The surface this binder covers is a patchwork of loops, helices and strands, where aromatic side chains sit beside charged ones and stretches of exposed backbone. It belongs to a mannosyl-glycoprotein endo-beta-N-acetylglucosaminidase from Pelosinus propionicus DSM 13327.

Target sequence: MTPDEYLEMITGKAKEICGNYGLPYACCVAQGAIESQWGKYGIGNGGYNIFGRKYGGEFDYVEVPTQEDDGTGSWYTINARFVSYPSIGDAINDWCQLMIWGPYKQYSDQYIHDQDLEAFVRGIGSVYATDIYYADKVMQTIKACDLY

The starting design, a 75-residue minibinder with three helices: MRDARKELGEVIYDLKRYPDGDEYDRDLRRAEFYLEMILDELDERDEGDLSPAERALRDWARDTLEEVREALEER

Backbone model:
Amino acid sequence: MTPDEYLEMITGKAKEICGNYGLPYACCVAQGAIESQWGKYGIGNGGYNIFGRKYGGEFDYVEVPTQEDDGTGSWYTINARFVSYPSIGDAINDWCQLMIWGPYKQYSDQYIHDQDLEAFVRGIGSVYATDIYYADKVMQTIKACDLY
Amino acid sequence: MRDARKELGEVIYDLKRYPDGDEYDRDLRRAEFYLEMILDELDERDEGDLSPAERALRDWARDTLEEVREALEER
Repeated sequence: MTPDEYLEMITGKAKEICGNYGLPYACCVAQGAIESQWGKYGIGNGGYNIFGRKYGGEFDYVEVPTQEDDGTGSWYTINARFVSYPSIGDAINDWCQLMIWGPYKQYSDQYIHDQDLEAFVRGIGSVYATDIYYADKVMQTIKACDLY
Repeated sequence: MRDARKELGEVIYDLKRYPDGDEYDRDLRRAEFYLEMILDELDERDEGDLSPAERALRDWARDTLEEVREALEER
């Protein structure tokens, strides 16, 4: 999947669904691109699991060989269960549900109030990733793809 | 480094949403592991070096770890 094919697949649905939550579709699309390399590594049905969400109890799943740390510094391979979404819309909706909850909620509330996209991206980025440049990568992707 | 922050938010969300799910016991152990990793990182830094977002994450993680440990003891 090329970056253009990725954007064609996701952008319309992201605008619709994120808009219903009052959340920025630009961040959703950009994070999916970063996490899946523009859909190349999308998991499950249609490759719709662009965020690498592990199975928790809803939808179907696929098993993927994954190296895990057993808590002692030793590595081993297990078949981890990842969500297999029926549609890209289901993946986007799960992203939105996560963002309005728990450690992300304050940043979603802020965005709904003031529409400050960069403040949202930087807030959720500090929760979402250990990479100190993650929010910069999201913002760069938003700009490169004209996802205002 | 493994991205413990991403995994933590997602696994805690799933634990609350699917308390009877097939993955619940495994996800409790995963949650404890990620919480301990994140708190080890954040607690090693001086208070003044943490951003407001990092401070909020640390406070949330401390409370959440207590809940997860209680749940593990009940299993």

All structures and outcomes here are computed rather than measured, so read every binding effect as a prediction. Each round mutates the best design so far, and mutations always refer to the binder.

Round 1. Is predicted binding lost with Arg2Glu/Arg30Lys?

Prediction: Yes, it declines sharply. In the binder's opening loop, Arg2 rests against target Trp75, whereas glutamate only grazes target Tyr128, Ala129 and Thr130. Binder Asp3 also loses its hold on the last two. On helix 2, Lys30 leaves a positive charge near target Lys54, as arginine does. The loop looks the likelier culprit, though the mutations aren't tested apart.

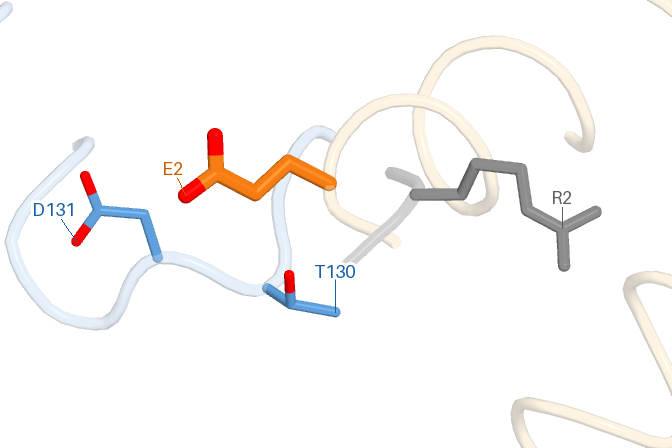
Arg2Glu near target Thr130 and Asp131, with the old binder laid onto the new pose, the old side chain gray, the new one orange and target residues blue. Each close-up shows one of several predicted models, with close polar atoms joined by dashes; the discussion ignores those that don't recur across predictions.

Round 2. How does binding shift, if at all, with Glu10His/Ile12Phe?

Prediction: It shifts far downward. On helix 1, Glu10 forms a salt bridge with target Arg53, and Ile12 sits against target Trp101. The variant has no reliable bound pose. Removing the charge or adding a bulky ring could each be responsible.

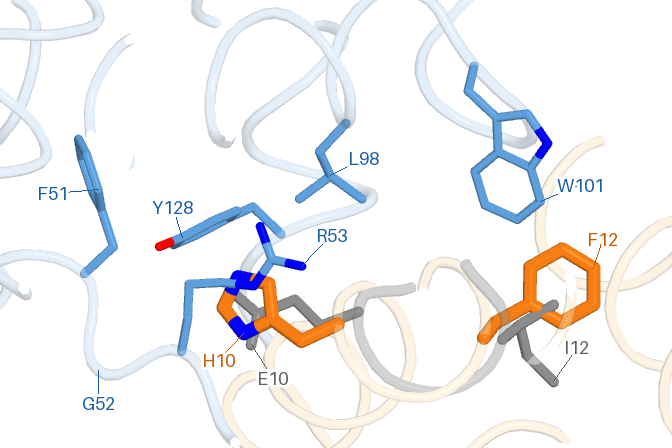
Glu10His/Ile12Phe laid onto the earlier pose, among target Phe51, Gly52, Arg53, Leu98, Trp101 and Tyr128.

Round 3. If the best design so far acquires Tyr34Phe, which way would binding move?

Prediction: Steeply downward, most likely. Tyr34, on binder helix 2, only brushes target Glu68, and without the hydroxyl it makes no consistent contact. So faint an interaction doesn't explain so large a drop.

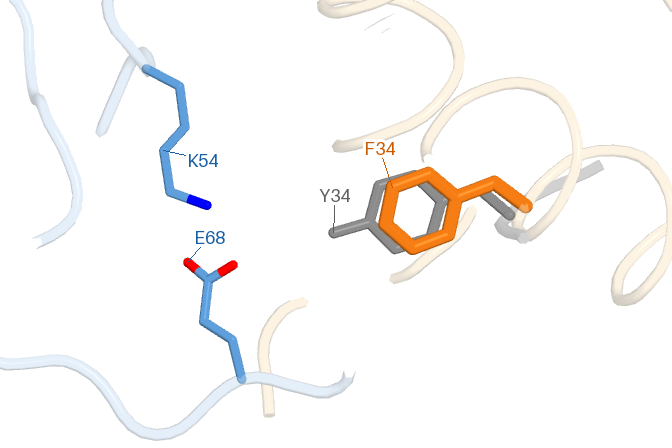
Tyr34Phe with target Lys54 and Glu68.

Round 4. Gain, loss or no change from Arg5Thr/Lys6Trp?

Prediction: A large loss. Early in helix 1, Arg5 hydrogen-bonds to the backbone of target Ser126 and lies along Val127, Ala129 and Thr130. Binder Lys6 bonds to the backbone of target Phe51 and leans on target Tyr128, with which it also shares a backbone-to-backbone hydrogen bond. The variant can't be placed with confidence, plausibly because short threonine and bulky tryptophan are poor substitutes for long, flexible donors.

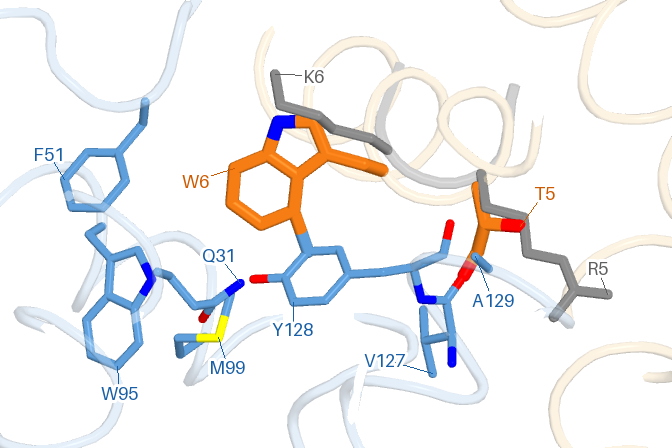
Arg5Thr/Lys6Trp with target Gln31, Phe51, Trp95, Met99, Val127, Tyr128 and Ala129.

Round 5. Is modeled binding lost with Glu10Val/Phe33Ile?

Prediction: Yes, it falls a long way. Valine can't reproduce the salt bridge from binder Glu10 to target Arg53, and isoleucine removes the helix 2 ring that touches target Asp69 and Gly71. No dependable pose emerges. Suspicion falls on Glu10 again, but here too it changes alongside another residue.

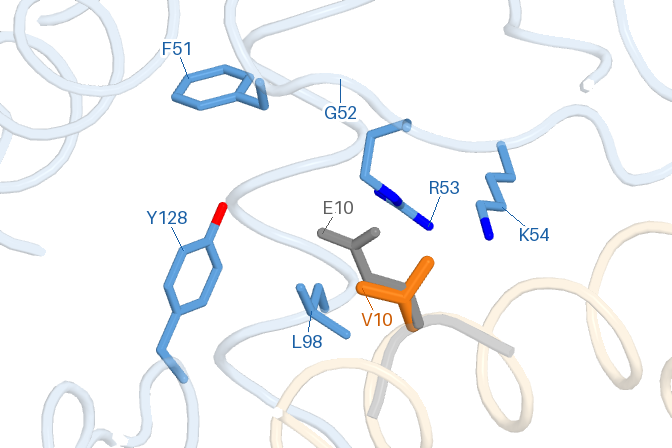
Glu10Val with target Phe51, Gly52, Arg53, Lys54, Leu98 and Tyr128.

Round 6. Can we tell how binding shifts, if at all, with Tyr18Asn?

Prediction: It shifts sharply downward. Tyr18, in the loop after helix 1, lies across target Gly56, Gly57 and Glu58 and hydrogen-bonds to that glutamate. Glycines leave backbone open to a flat ring, and asparagine is probably too small to cover it. The variant finds no convincing pose.

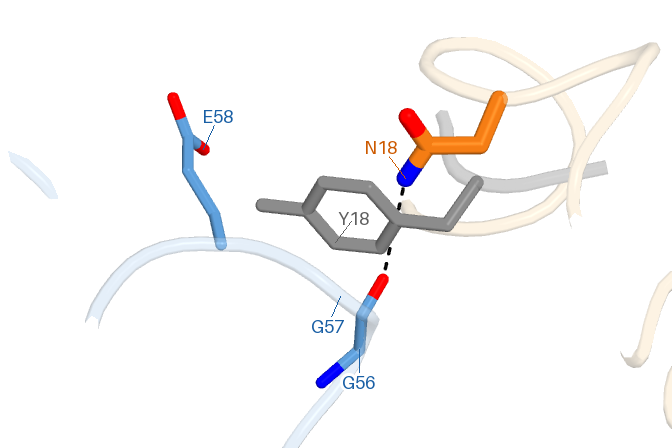
Tyr18Asn beside target Gly56, Gly57 and Glu58.

Round 7. Suppose the design acquires Arg5Ile: where does binding go?

Prediction: Far downward, most likely. Changing binder Arg5 alone is enough to leave the pose uncertain. Isoleucine offers hydrocarbon for packing, but its side chain can't donate a hydrogen bond to the backbone of target Ser126, which suggests that arginine's reach and polar tip matter.

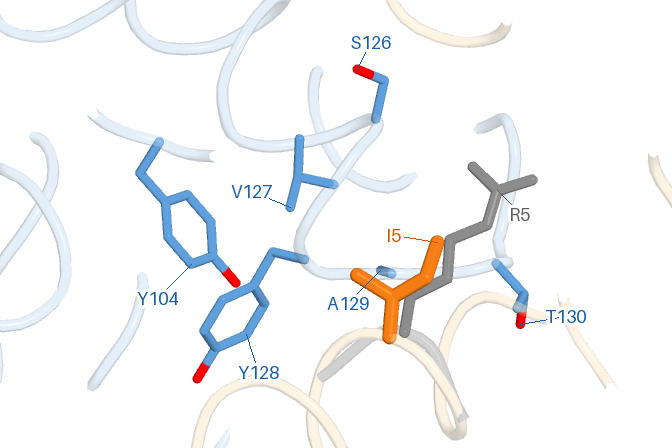
Arg5Ile laid onto the earlier pose, with target Tyr104 and Ser126 through Thr130.

Round 8. Gain, loss or no change from Lys6Ile?

Prediction: A heavy loss. Binder Lys6 is also sensitive on its own, and no trustworthy pose remains. A short, branched side chain has no amine to offer the backbone of target Phe51, and may fit less well along target Tyr128.

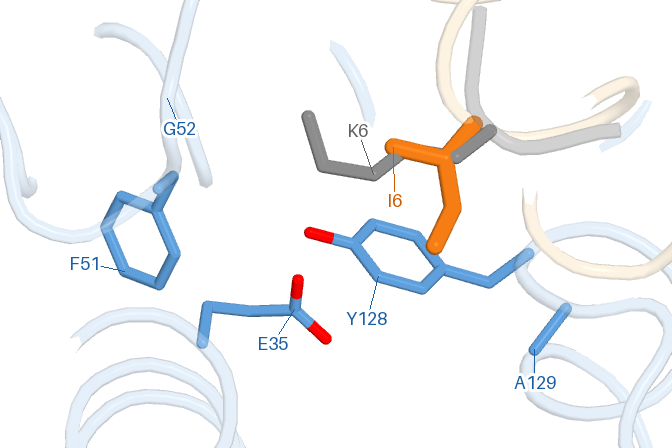
Lys6Ile laid onto the earlier pose, with target Glu35, Phe51, Gly52, Tyr128 and Ala129.

Round 9. Is predicted binding lost with Tyr18Lys?

Prediction: Yes, it declines steeply. Lysine could in principle pair with target Glu58, yet the binder has no clear placement. With both asparagine and lysine failing in this loop, tyrosine's ring and hydroxyl seem to supply something that polarity or charge alone does not.

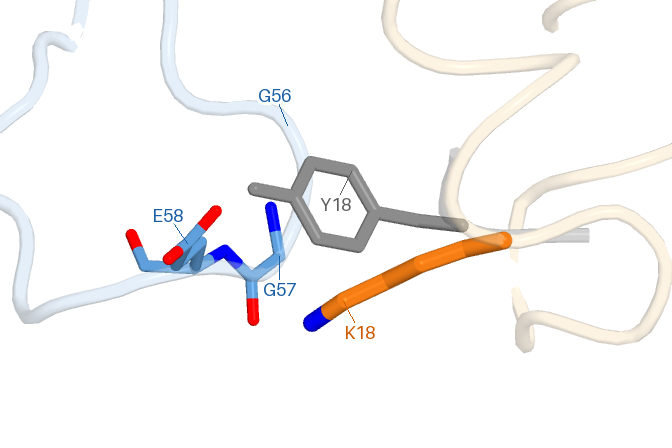
Tyr18Lys beside target Gly56, Gly57 and Glu58.

Round 10. How does binding shift, if at all, with Gly9Pro?

Prediction: It shifts upward. Gly9, on helix 1, only skims target Leu98 and Trp101, while proline nestles against target Pro103 and Tyr104. Binder Arg5 now touches target Tyr128, binder Lys6 bonds to the backbone of target Gly52, and binder Glu7 presses against target Lys54. In exchange, binder Asp3 leaves target Ala129, and binder Glu10 loses its salt bridge.

Proline often disrupts helices, but here its compact ring appears to fill space that glycine leaves empty. Gly9Pro is carried forward, the first change to the starting design.

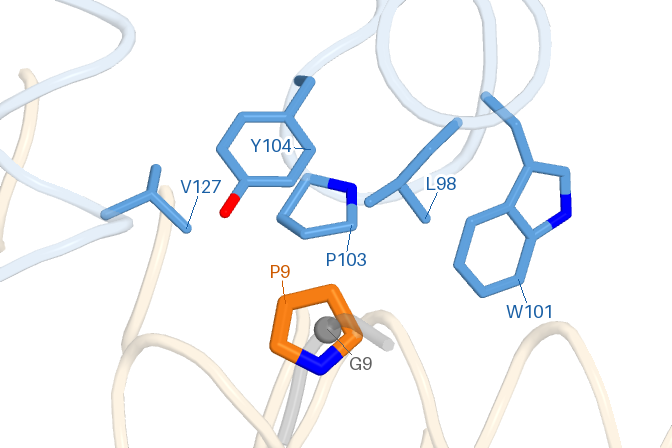
Gly9Pro among target Leu98, Trp101, Pro103, Tyr104 and Val127.

Round 11. If this new design acquires Pro9His, which way would binding move?

Prediction: Sharply downward, most likely. Histidine keeps the contacts with target Pro103 and Tyr104, and also touches target Val127 and bonds to its backbone. Salt bridges appear from binder Lys6, Glu10 and Arg17 to target Glu35, Arg53 and Asp94, respectively. However, binder Arg5 comes off Val127, Lys6 loses its bond to target Gly52, and binder Glu7 loosens against target Lys54. The larger ring may displace its neighbors, a cost the added contacts don't repay.

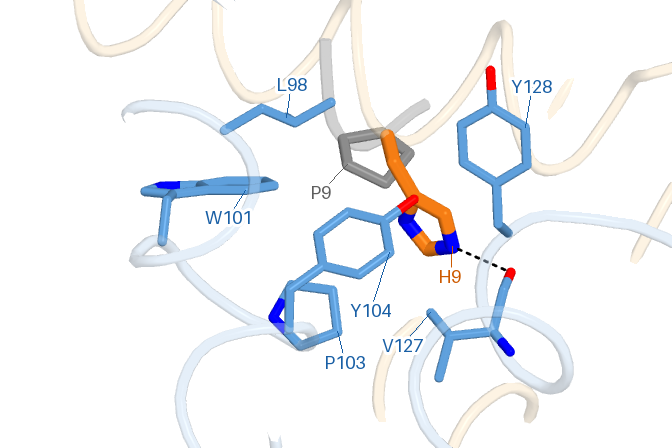
Pro9His among target Leu98, Trp101, Pro103, Tyr104, Val127 and Tyr128.

Round 12. Gain, loss or no change from Arg5Lys/Asp22Asn?

Prediction: A large loss. Lysine keeps the charge of Arg5 but lacks the flat guanidinium tip of the side chain that runs along target Ser126 through Thr130. In the binder's loop, asparagine removes the charge that pairs Asp22 with target Arg81. The pose is unresolved. Round 7 makes position 5 a suspect, though either mutation could contribute.

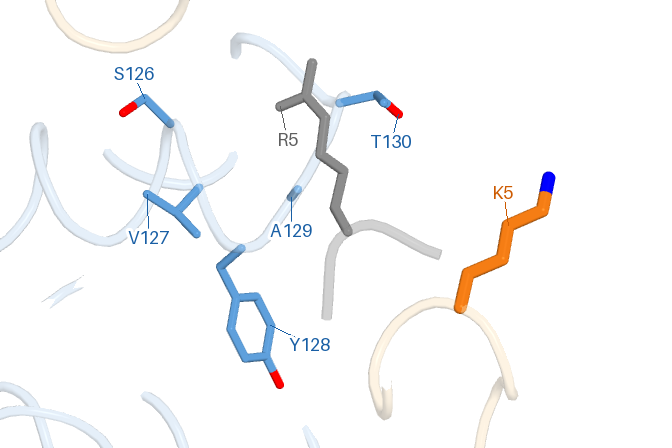
Arg5Lys laid onto the earlier pose, with target Ser126 through Thr130.

Round 13. Is modeled binding lost with Glu10Ser?

Prediction: Yes, it declines. Serine still touches target Arg53 and adds target Leu98, while binder Lys6 trades its bonds to the backbone of target Phe51 and Gly52 for a salt bridge with target Glu35. Glu10 has no salt bridge to lose in the best design so far, so the cost may come through this rearrangement of Lys6.

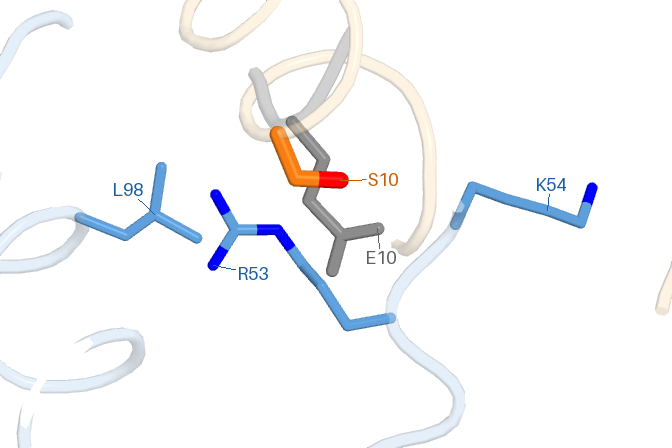
Glu10Ser with target Arg53, Lys54 and Leu98.

Round 14. Can we tell how binding shifts, if at all, with Tyr13Trp?

Prediction: It doesn't shift appreciably. Either ring on helix 1 lies against target Leu98 and Trp101, although tryptophan gives up a hydrogen bond to target Gln97. Binder Arg17 pairs with target Asp94 but nears the like charge of target Arg53, and binder Asp22 loses its bridge to target Arg81. The trades seem to cancel, and tyrosine stays.

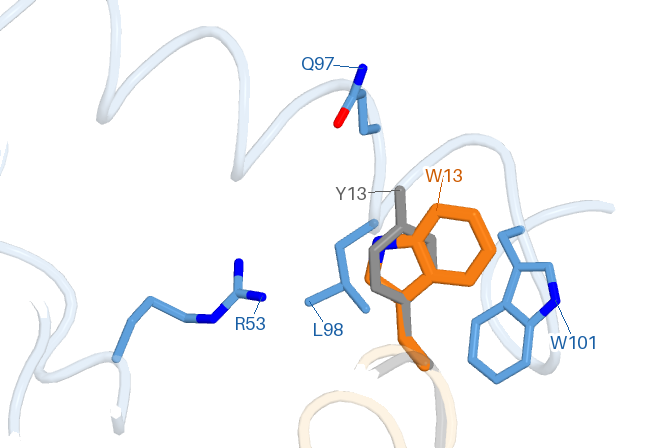
Tyr13Trp with target Arg53, Gln97, Leu98 and Trp101.

Round 15. Suppose the design acquires Glu7Asn: where does binding go?

Prediction: Far downward, most likely. Glu7, on helix 1, lies against target Lys54 and forms a salt bridge with it. Shorter, neutral asparagine yields no reliable pose, suggesting that this lysine needs an acidic partner within reach.

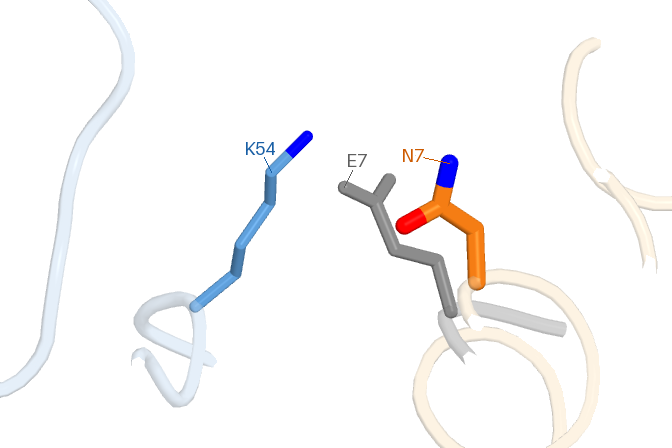
Glu7Asn beside target Lys54.

Round 16. Gain, loss or no change from Pro9Leu?

Prediction: A severe loss. Leucine is hydrophobic enough to suit target Pro103 and Tyr104, but the binder can no longer be placed with confidence. Taken with glycine and histidine, this suggests a small niche that rewards proline's particular shape and rejects extra bulk.

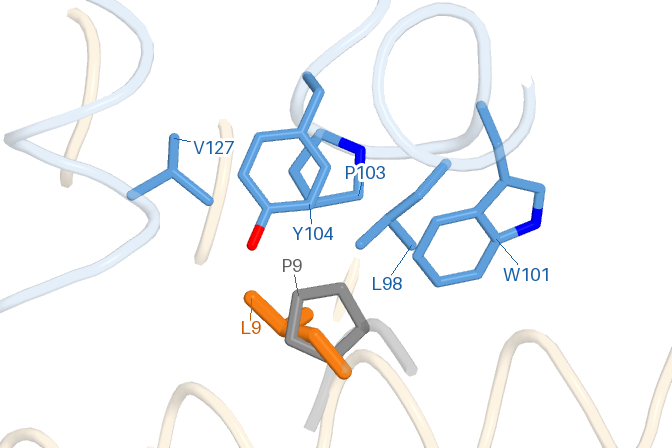
Pro9Leu among target Leu98, Trp101, Pro103, Tyr104 and Val127.

Round 17. Is predicted binding lost with Glu10Tyr/Phe33Arg?

Prediction: Yes, it declines. Like serine, tyrosine keeps contact with target Arg53 and adds target Leu98, and binder Lys6 again swaps target Phe51 and Gly52 for Glu35. Binder Arg5 also slips off target Tyr128. Binder position 33 has no lasting contact before or after, so the echo of round 13 points tentatively to position 10.

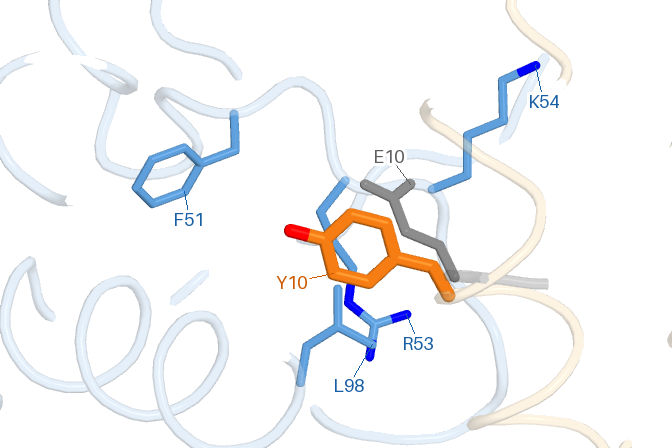
Glu10Tyr with target Phe51, Arg53, Lys54 and Leu98.

Round 18. How does binding shift, if at all, with Lys16Glu/Gly21Ser?

Prediction: It shifts upward. Late in helix 1, Lys16 simply rests on target Trp101. Glutamate keeps that contact and adds a hydrogen bond, as suits an acceptor beside an indole. In the following loop, Gly21 has no regular partner, whereas serine bonds to the backbone of target Gly56.

Binder Arg2 now bonds to the backbone of target Gly52 and lies against target Lys54 despite their like charges. Binder Arg5 loses its packing with target Val127 and Tyr128, as does binder Glu7 with Lys54. Either mutation could account for the gain, and both are carried forward.

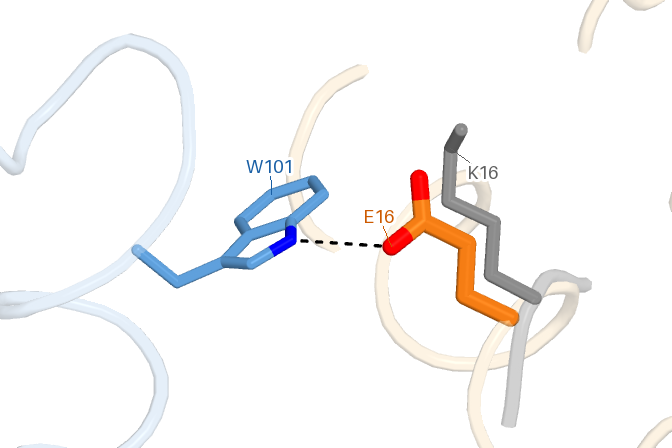
Lys16Glu beside target Trp101.

The best design overall carries Gly9Pro/Lys16Glu/Gly21Ser and is predicted to bind far better than the start.

Final sequence: MRDARKELPEVIYDLERYPDSDEYDRDLRRAEFYLEMILDELDERDEGDLSPAERALRDWARDTLEEVREALEER

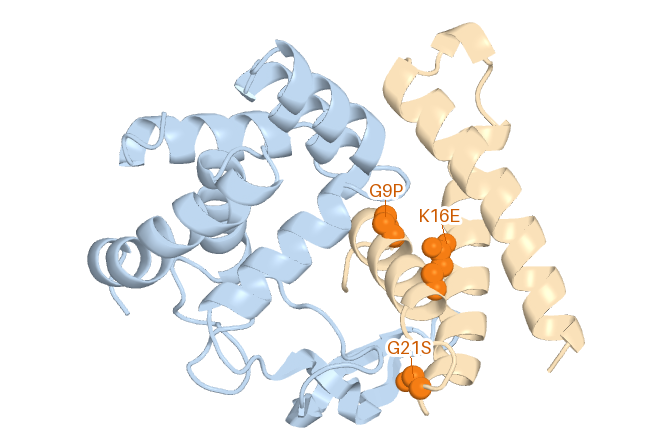
The whole final complex, with the target pale blue, the binder pale orange and the side chains that differ from the start as orange spheres.

What this target wants, according to the predictions, centers on binder helix 1. They favor long hydrogen-bond donors aimed at exposed backbone: Arg5 toward target Ser126, and Lys6 toward target Phe51 and Gly52. They favor acids at binder positions 7 and 10, facing target Lys54 and Arg53, and both form salt bridges in the final model. Position 9 does best with a compact proline against target Pro103 and Tyr104, while position 13 accepts tyrosine or tryptophan against target Leu98 and Trp101.

Beyond that, the predictions favor binder Tyr18 across the target's glycine-rich loop, and Glu16 and Ser21 together as hydrogen-bond partners for target Trp101 and Gly56. They also favor keeping binder Tyr34, for reasons the contacts don't reveal.

They argue against shortening binder positions 5 and 6, removing the acids at 7 and 10, enlarging position 9 or taking away the ring at 18. Be wary, too, of extra salt bridges that come at the expense of backbone bonds: every variant in which binder Lys6 turns to target Glu35 is predicted to bind less well.